Side-chain swaps in a minibinder against an HTH cro/C1-type protein

The target is a Microbacteriaceae protein containing a cro/C1-type helix-turn-helix domain. The site considered here comprises part of its long first helix, a loop leading into a later helix, and a helical stretch near the C-terminus.

Target sequence: MPAEQDPEIEAEEILKQIFASNLRAYRRERGISQLALANELGLSPAYYGSIERGQRNLQFSTVGRIADSIGVHPFDLLTGHEPPPEDDDE

Starting binder, a 94-residue minibinder: SREEFAKKIAKAFVKKFKEKGGEVDENDIKQIVLEVGLEFDLTLRFVYKVIQFLKKVKEEGIEFDDDLKPYLIKALLKIMEEEEEEEEEEEEEQ

Backbone model:
Amino acid sequence: MPAEQDPEIEAEEILKQIFASNLRAYRRERGISQLALANELGLSPAYYGSIERGQRNLQFSTVGRIADSIGVHPFDLLTGHEPPPEDDDE
Amino acid sequence: SREEFAKKIAKAFVKKFKEKGGEVDENDIKQIVLEVGLEFDLTLRFVYKVIQFLKKVKEEGIEFDDDLKPYLIKALLKIMEEEEEEEEEEEEEQ
Repeated sequence: MPAEQDPEIEAEEILKQIFASNLRAYRRERGISQLALANELGLSPAYYGSIERGQRNLQFSTVGRIADSIGVHPFDLLTGHEPPPEDDDE
Repeated sequence: SREEFAKKIAKAFVKKFKEKGGEVDENDIKQIVLEVGLEFDLTLRFVYKVIQFLKKVKEEGIEFDDDLKPYLIKALLKIMEEEEEEEEEEEEEQ
């Protein structure tokens, strides 16, 4: 019997995915690489990459520092953004 | 502390619930949890769990009475305990 996705697990990951999507959109709008933005944020490229893949359960202090660094309110990174098409040239 | 977080969420939700006659919308819930979550430096996963719990409470049509706030506090403390266990399992990744 094929496994059904657990809606609770998928729901738990939504904020991580919204944050990743908003941050990726910001980076794409500036036209810079993941490496360049990771360096601007003071994050390792691997850690930053995992953030953009929605794989990091960030604390709000980290969300706040990233938001301050790019000049937006932290809630702007956590609301209302639909995932853009995949960008696989990074 | 955990109790302070749970009490703040429960108090804010009950207040909003009373103000709107039970018509608390998703944005109200998000606003409450995100603001308190920032104060207590919570994780994104935990904040989302709390948001979903409060949405479920609203959808189930729970009555306005004196038992709502204590119920919310108790349920939130349980959610916090479960999330802390998951975070401990993830320490190896830091």

All structures and effects on binding described here come from computational prediction, not from experiment. Each mutant is built on and compared with the parent, the best design up to that point, and swaps always refer to the binder.

1. T43N alters the loop between binder helices 2 and 3, where Thr43 hydrogen-bonds to target Asn57. Following this swap, the complex is predicted to be much more stable, and the mutant becomes the parent. Asn43 keeps the bond and also reaches target Gln59. Binder Asp41 gains a backbone hydrogen bond to that glutamine, and binder Arg45 a salt bridge to target Glu13. The amide probably fits this polar stretch better than branched threonine.

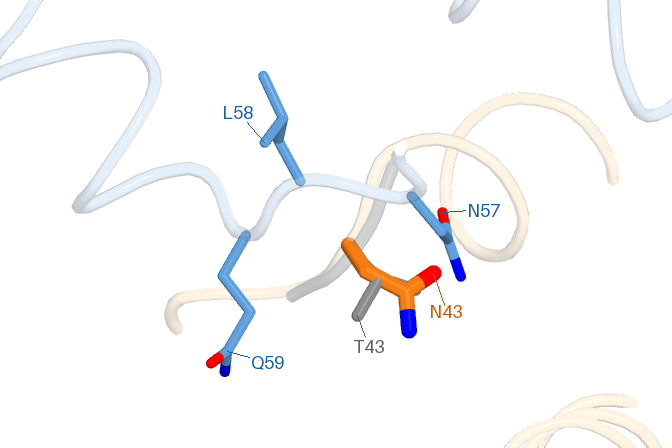
T43N beside target Asn57, Leu58 and Gln59, with the old side chain gray, the new one orange and target residues blue. Each close-up shows one of several predicted models, with close polar atoms joined by dashes; the text goes by what most predictions agree on, which may be fewer bonds.

2. L44I changes helix 3, where Leu44 lies against target Leu15, Lys16, Leu58 and Phe60, and its backbone bonds to target Asn57 and Leu58. The mutant is predicted to bind more loosely than the parent. Ile44 preserves the backbone bonds but loses side-chain contact with target Lys16 and Leu58. Branching nearer the backbone may suit this pocket less well.

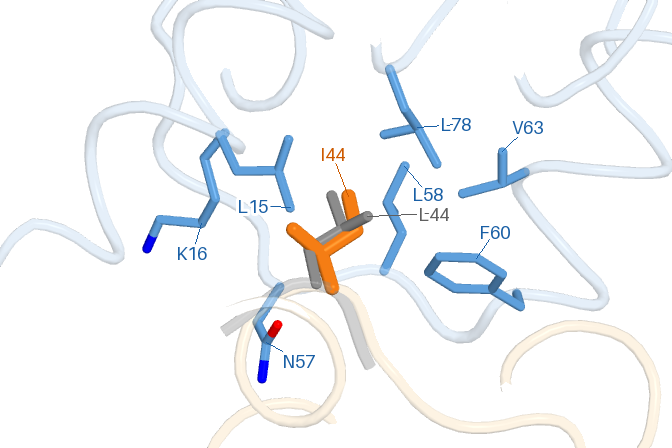
L44I with target Leu15, Lys16, Asn57, Leu58, Phe60, Val63 and Leu78.

3. V36E/L44I combines that swap of the pocket leucine with one in helix 2, where Val36 has no consistent target contact. Carrying both, the binder is severely impaired in predicted binding and cannot be placed reliably. The loss exceeds that of L44I alone, suggesting that the glutamate adds harm, perhaps by disturbing the binder's own fold.

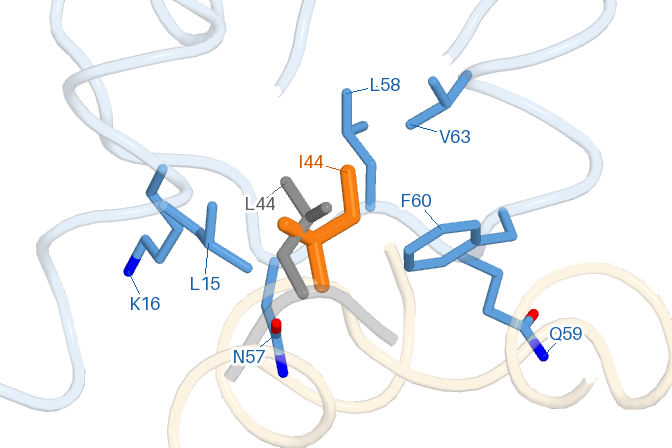
L44I, with the mutant overlaid on the earlier design's pose, near target Leu15, Lys16, Asn57 to Phe60, and Val63.

4. V47I enlarges a helix 3 residue that touches target Leu15 and Phe60. The swap makes the modelled binder bind worse. Ile47 has the same partners, while binder Leu34 loses contact with target Leu78. The extra carbon may crowd a space that valine already fills.

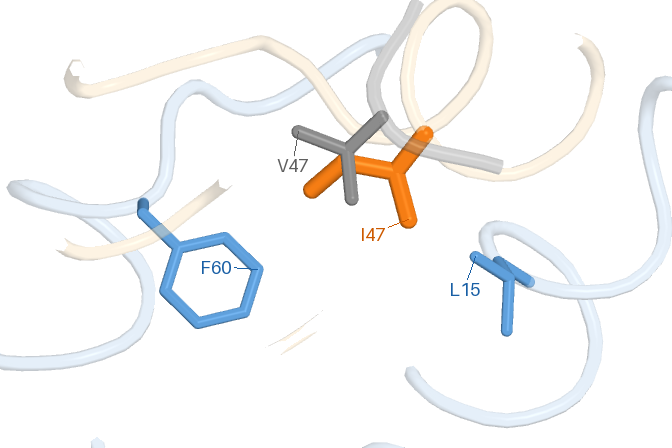
V47I beside target Leu15 and Phe60.

5. N43F replaces the loop asparagine that bonds to target Asn57 and touches Gln59. The complex with this mutant is predicted to be far less tight than the parent's, and its geometry is uncertain. A phenyl ring cannot form the side-chain hydrogen bond that both threonine and asparagine provide, and may also be too bulky.

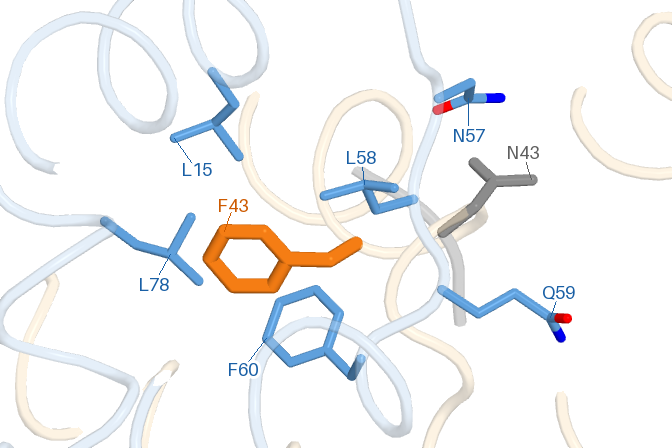
N43F, with the mutant overlaid on the earlier design's pose, near target Leu15, Asn57 to Phe60, and Leu78.

6. E35F/L38M alters helix 2, where Glu35 rests against target Phe75 and Leu38 against target Phe60. The calculation suggests much poorer binding, with no dependable placement of the binder. Hydrophobic swaps beside aromatic partners are thus not automatically favorable, although neither can be blamed individually.

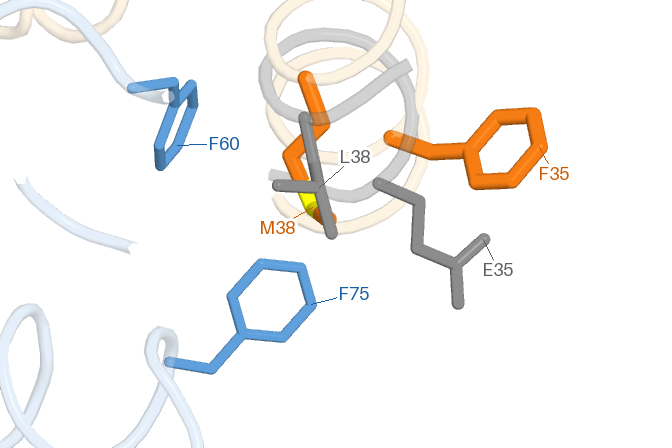
L38M and E35F beside target Phe60 and Phe75.

7. E35L/V47F changes Glu35, next to target Phe75, and Val47, next to target Leu15 and Phe60. Following these swaps, the complex is expected to be far less stable, and no clear binding mode emerges. Crowding at position 47 would agree with the V47I result, but removing the glutamate could also contribute.

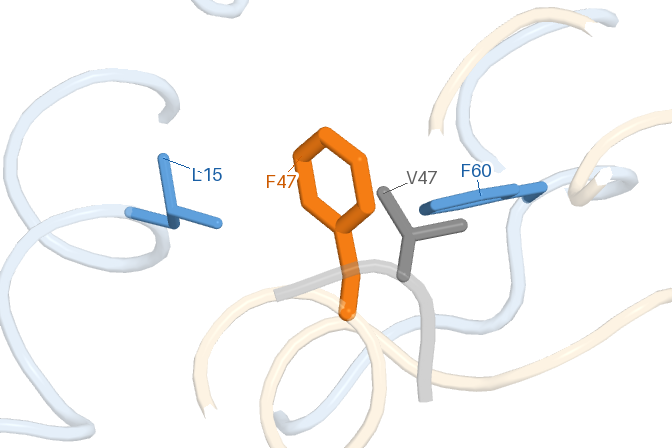
V47F beside target Leu15 and Phe60.

8. Q31R/L38F changes two helix 2 residues: Gln31, which touches target Phe75, and Leu38, which touches target Phe60. This mutant is predicted to bind more tightly and becomes the parent, retaining Asn43. Arg31 only grazes target Phe75, whereas Phe38 spreads across target Phe60, Val63, Pro74, Phe75 and Leu78. Fuller coverage of this hydrophobic patch is a plausible explanation, though neither swap is tested alone.

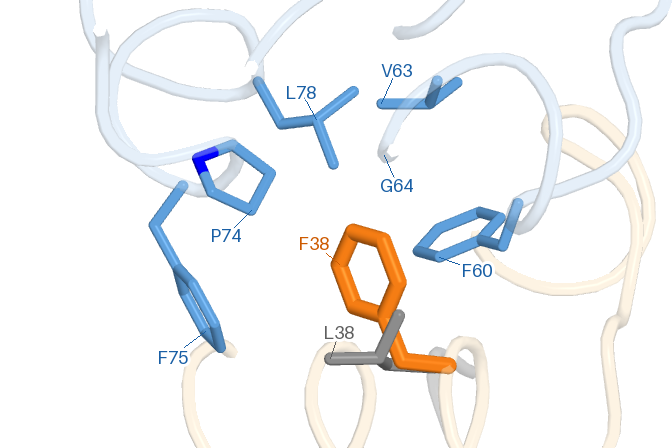
L38F among target Phe60, Val63, Gly64, Pro74, Phe75 and Leu78.

9. E35M/E86W replaces Glu35, beside target Phe75, and Glu86 of helix 4, which lies near the like charge of target Glu12. Carrying these swaps, the binder is greatly impaired in predicted binding and has no well-defined position on the target. Any relief of repulsion is apparently outweighed. Every mutant lacking Glu35 fares badly, but each carries a second swap, so its importance remains uncertain.

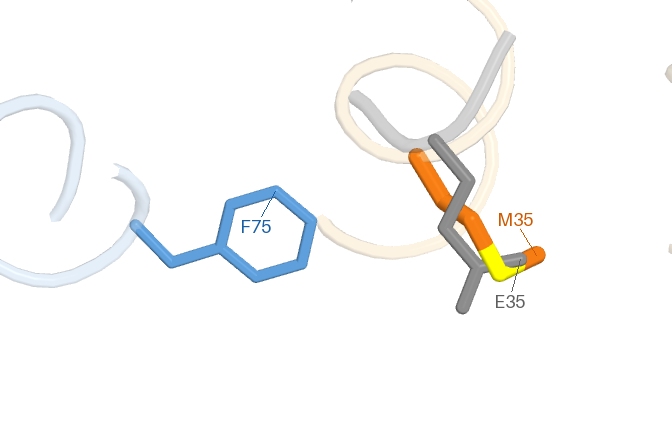
E35M beside target Phe75.

10. D41Y replaces a loop aspartate that hydrogen-bonds to target Gln59 and Ser61 and to the backbone of Phe60 and Ser61. The swap makes the binder bind far worse in the prediction, leaving its placement unresolved. A short carboxylate is well suited to capping the exposed backbone amides at the start of a target helix, a role tyrosine probably cannot fill.

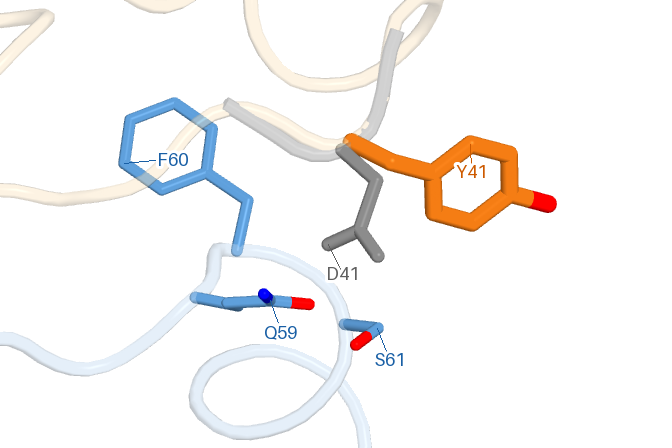
D41Y beside target Gln59, Phe60 and Ser61.

11. L42Y changes the next loop residue, Leu42, whose contact with the target is a backbone-to-backbone hydrogen bond with Phe60. The computed complex is much less tight than the parent's and has no trustworthy geometry. Tyrosine could make the same bond, so the contacts do not explain the loss. The leucine side chain may help hold the loop in shape.

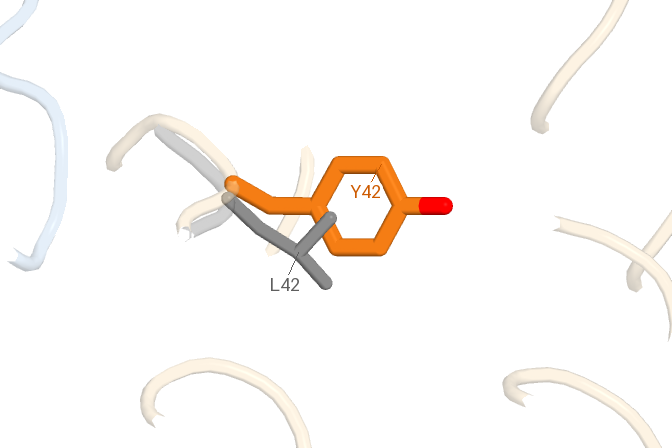
L42Y, with no target residue close enough to be drawn.

12. F38W enlarges the helix 2 ring that covers target Phe60, Val63, Pro74, Phe75 and Leu78. The prediction suggests markedly poorer binding. Trp38 keeps the first three partners and reaches target Gly64, but loses Phe75 and Leu78. The indole seems too large to seat as phenylalanine does.

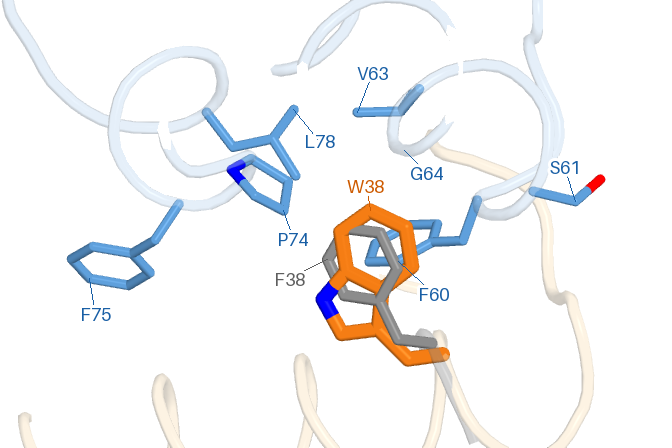
F38W among target Phe60, Ser61, Val63, Gly64, Pro74, Phe75 and Leu78.

13. L34F lies one turn earlier in helix 2, where Leu34 meets target Phe60, Phe75 and Leu78. Following this swap, the complex is predicted to be more stable, and the mutant becomes the parent. Phe34 has the same partners, and binder Arg31 now settles against target Phe75. The ring probably fills the space between the target's aromatic side chains more completely.

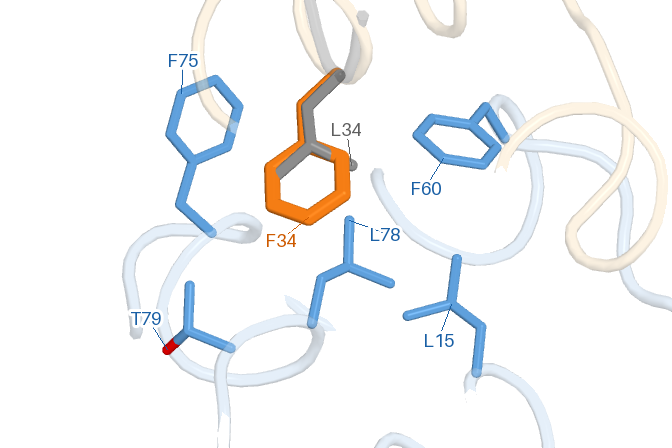
L34F among target Leu15, Phe60, Phe75, Leu78 and Thr79.

14. L44I is tested on this new parent, in which Leu44 still contacts target Leu15, Lys16, Leu58 and Phe60. The mutant is again predicted to bind more loosely. This time Ile44 keeps all those partners and the backbone bonds, and adds target Val63. Lost contacts therefore cannot be the general explanation. Side-chain shape, or isoleucine's lower helix propensity, may matter more.

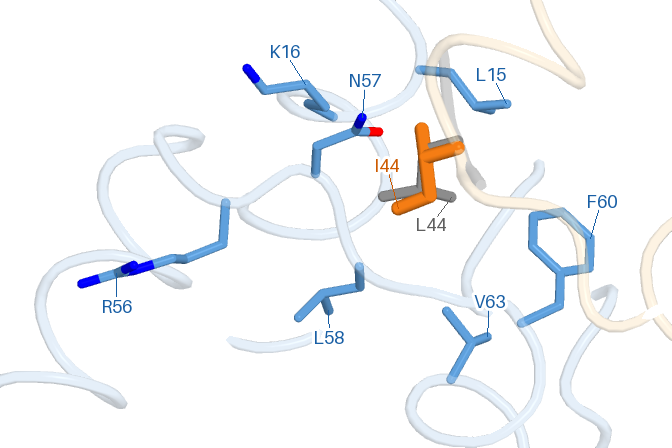
L44I with target Leu15, Lys16, Arg56, Asn57, Leu58, Phe60 and Val63.

15. A12R/N27R places arginines in binder helices 1 and 2, at positions without persistent target contact. Carrying both, the binder is essentially unchanged in predicted binding, and the parent is kept. Neither arginine finds a steady partner, and binder Glu35 slips off target Phe75. Positive charge at these peripheral positions seems to offer little, even against an acidic target.

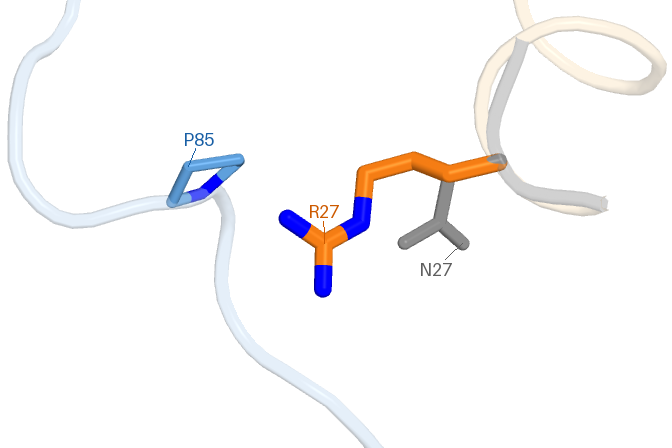
N27R near target Pro85, with the old binder overlaid on the new pose.

16. L44Y/Y48A alters the helix 3 pocket leucine and Tyr48, which lies along target Ala11, Glu12, Ile14 and Leu15 and hydrogen-bonds to the Ala11 backbone. The pair makes the modelled binder bind far worse. Tyr44 reaches target Phe19 and Leu78, among others, but leaves Leu15. Ala48 touches only target Ala11 and Glu12, without the hydrogen bond. Binder Asn43 also loses its bond to target Asn57. Uncovering target Leu15 and disturbing the loop probably outweigh the new contacts, although the two swaps cannot be separated.

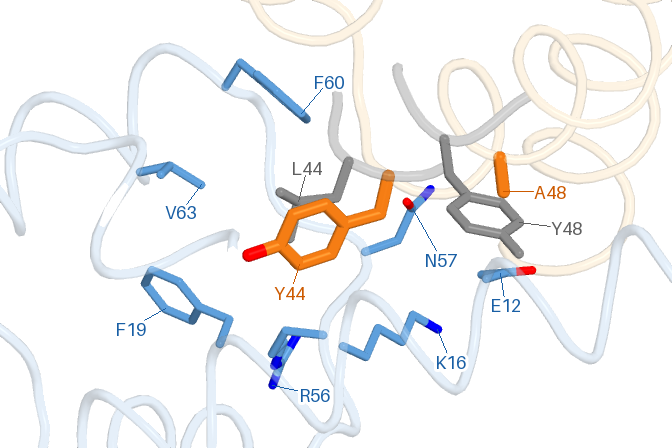
L44Y and Y48A with target Glu12, Lys16, Phe19, Arg56, Asn57, Phe60 and Val63.

The best design overall is mutant 13, which carries Q31R/L34F/L38F/T43N. It is predicted to bind far better than the starting design, and its interface is modelled with confidence.

Final binder: SREEFAKKIAKAFVKKFKEKGGEVDENDIKRIVFEVGFEFDLNLRFVYKVIQFLKKVKEEGIEFDDDLKPYLIKALLKIMEEEEEEEEEEEEEQ

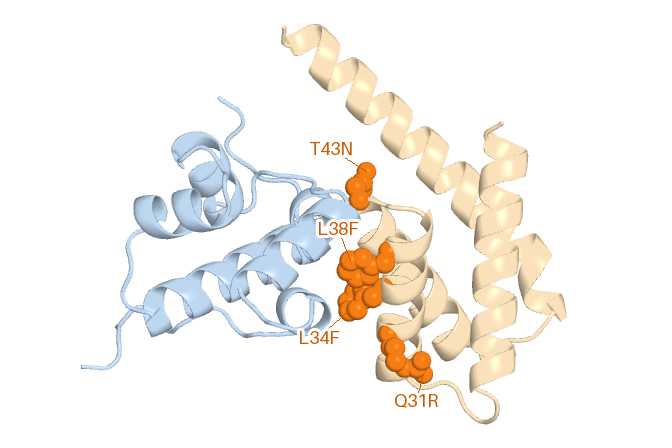
The final complex, with the target pale blue, the binder pale orange and side chains that differ from the start as orange spheres.

The predictions favor a binder that pairs closely fitted hydrophobic side chains with a polar loop. On helix 2, phenylalanines at positions 34 and 38 cover the target patch around Phe60 and Phe75, flanked by Arg31 and Glu35, whose individual contributions are unresolved. In the loop, the predictions favor short hydrogen-bonding side chains, Asp41 and Asn43, against target Asn57 to Ser61, with Leu42 retained between them. On helix 3, Leu44 and Val47 fit against target Leu15 and Phe60, while Tyr48 and the Arg45 salt bridge engage the target's first helix.

The predictions disfavor aromatic rings at binder positions 41 to 43, tryptophan at 38, isoleucine at 44 and added bulk at 47. They also suggest caution over a charge at 36, a hydrophobic replacement for Glu35 or the removal of Tyr48, each tested only alongside another swap.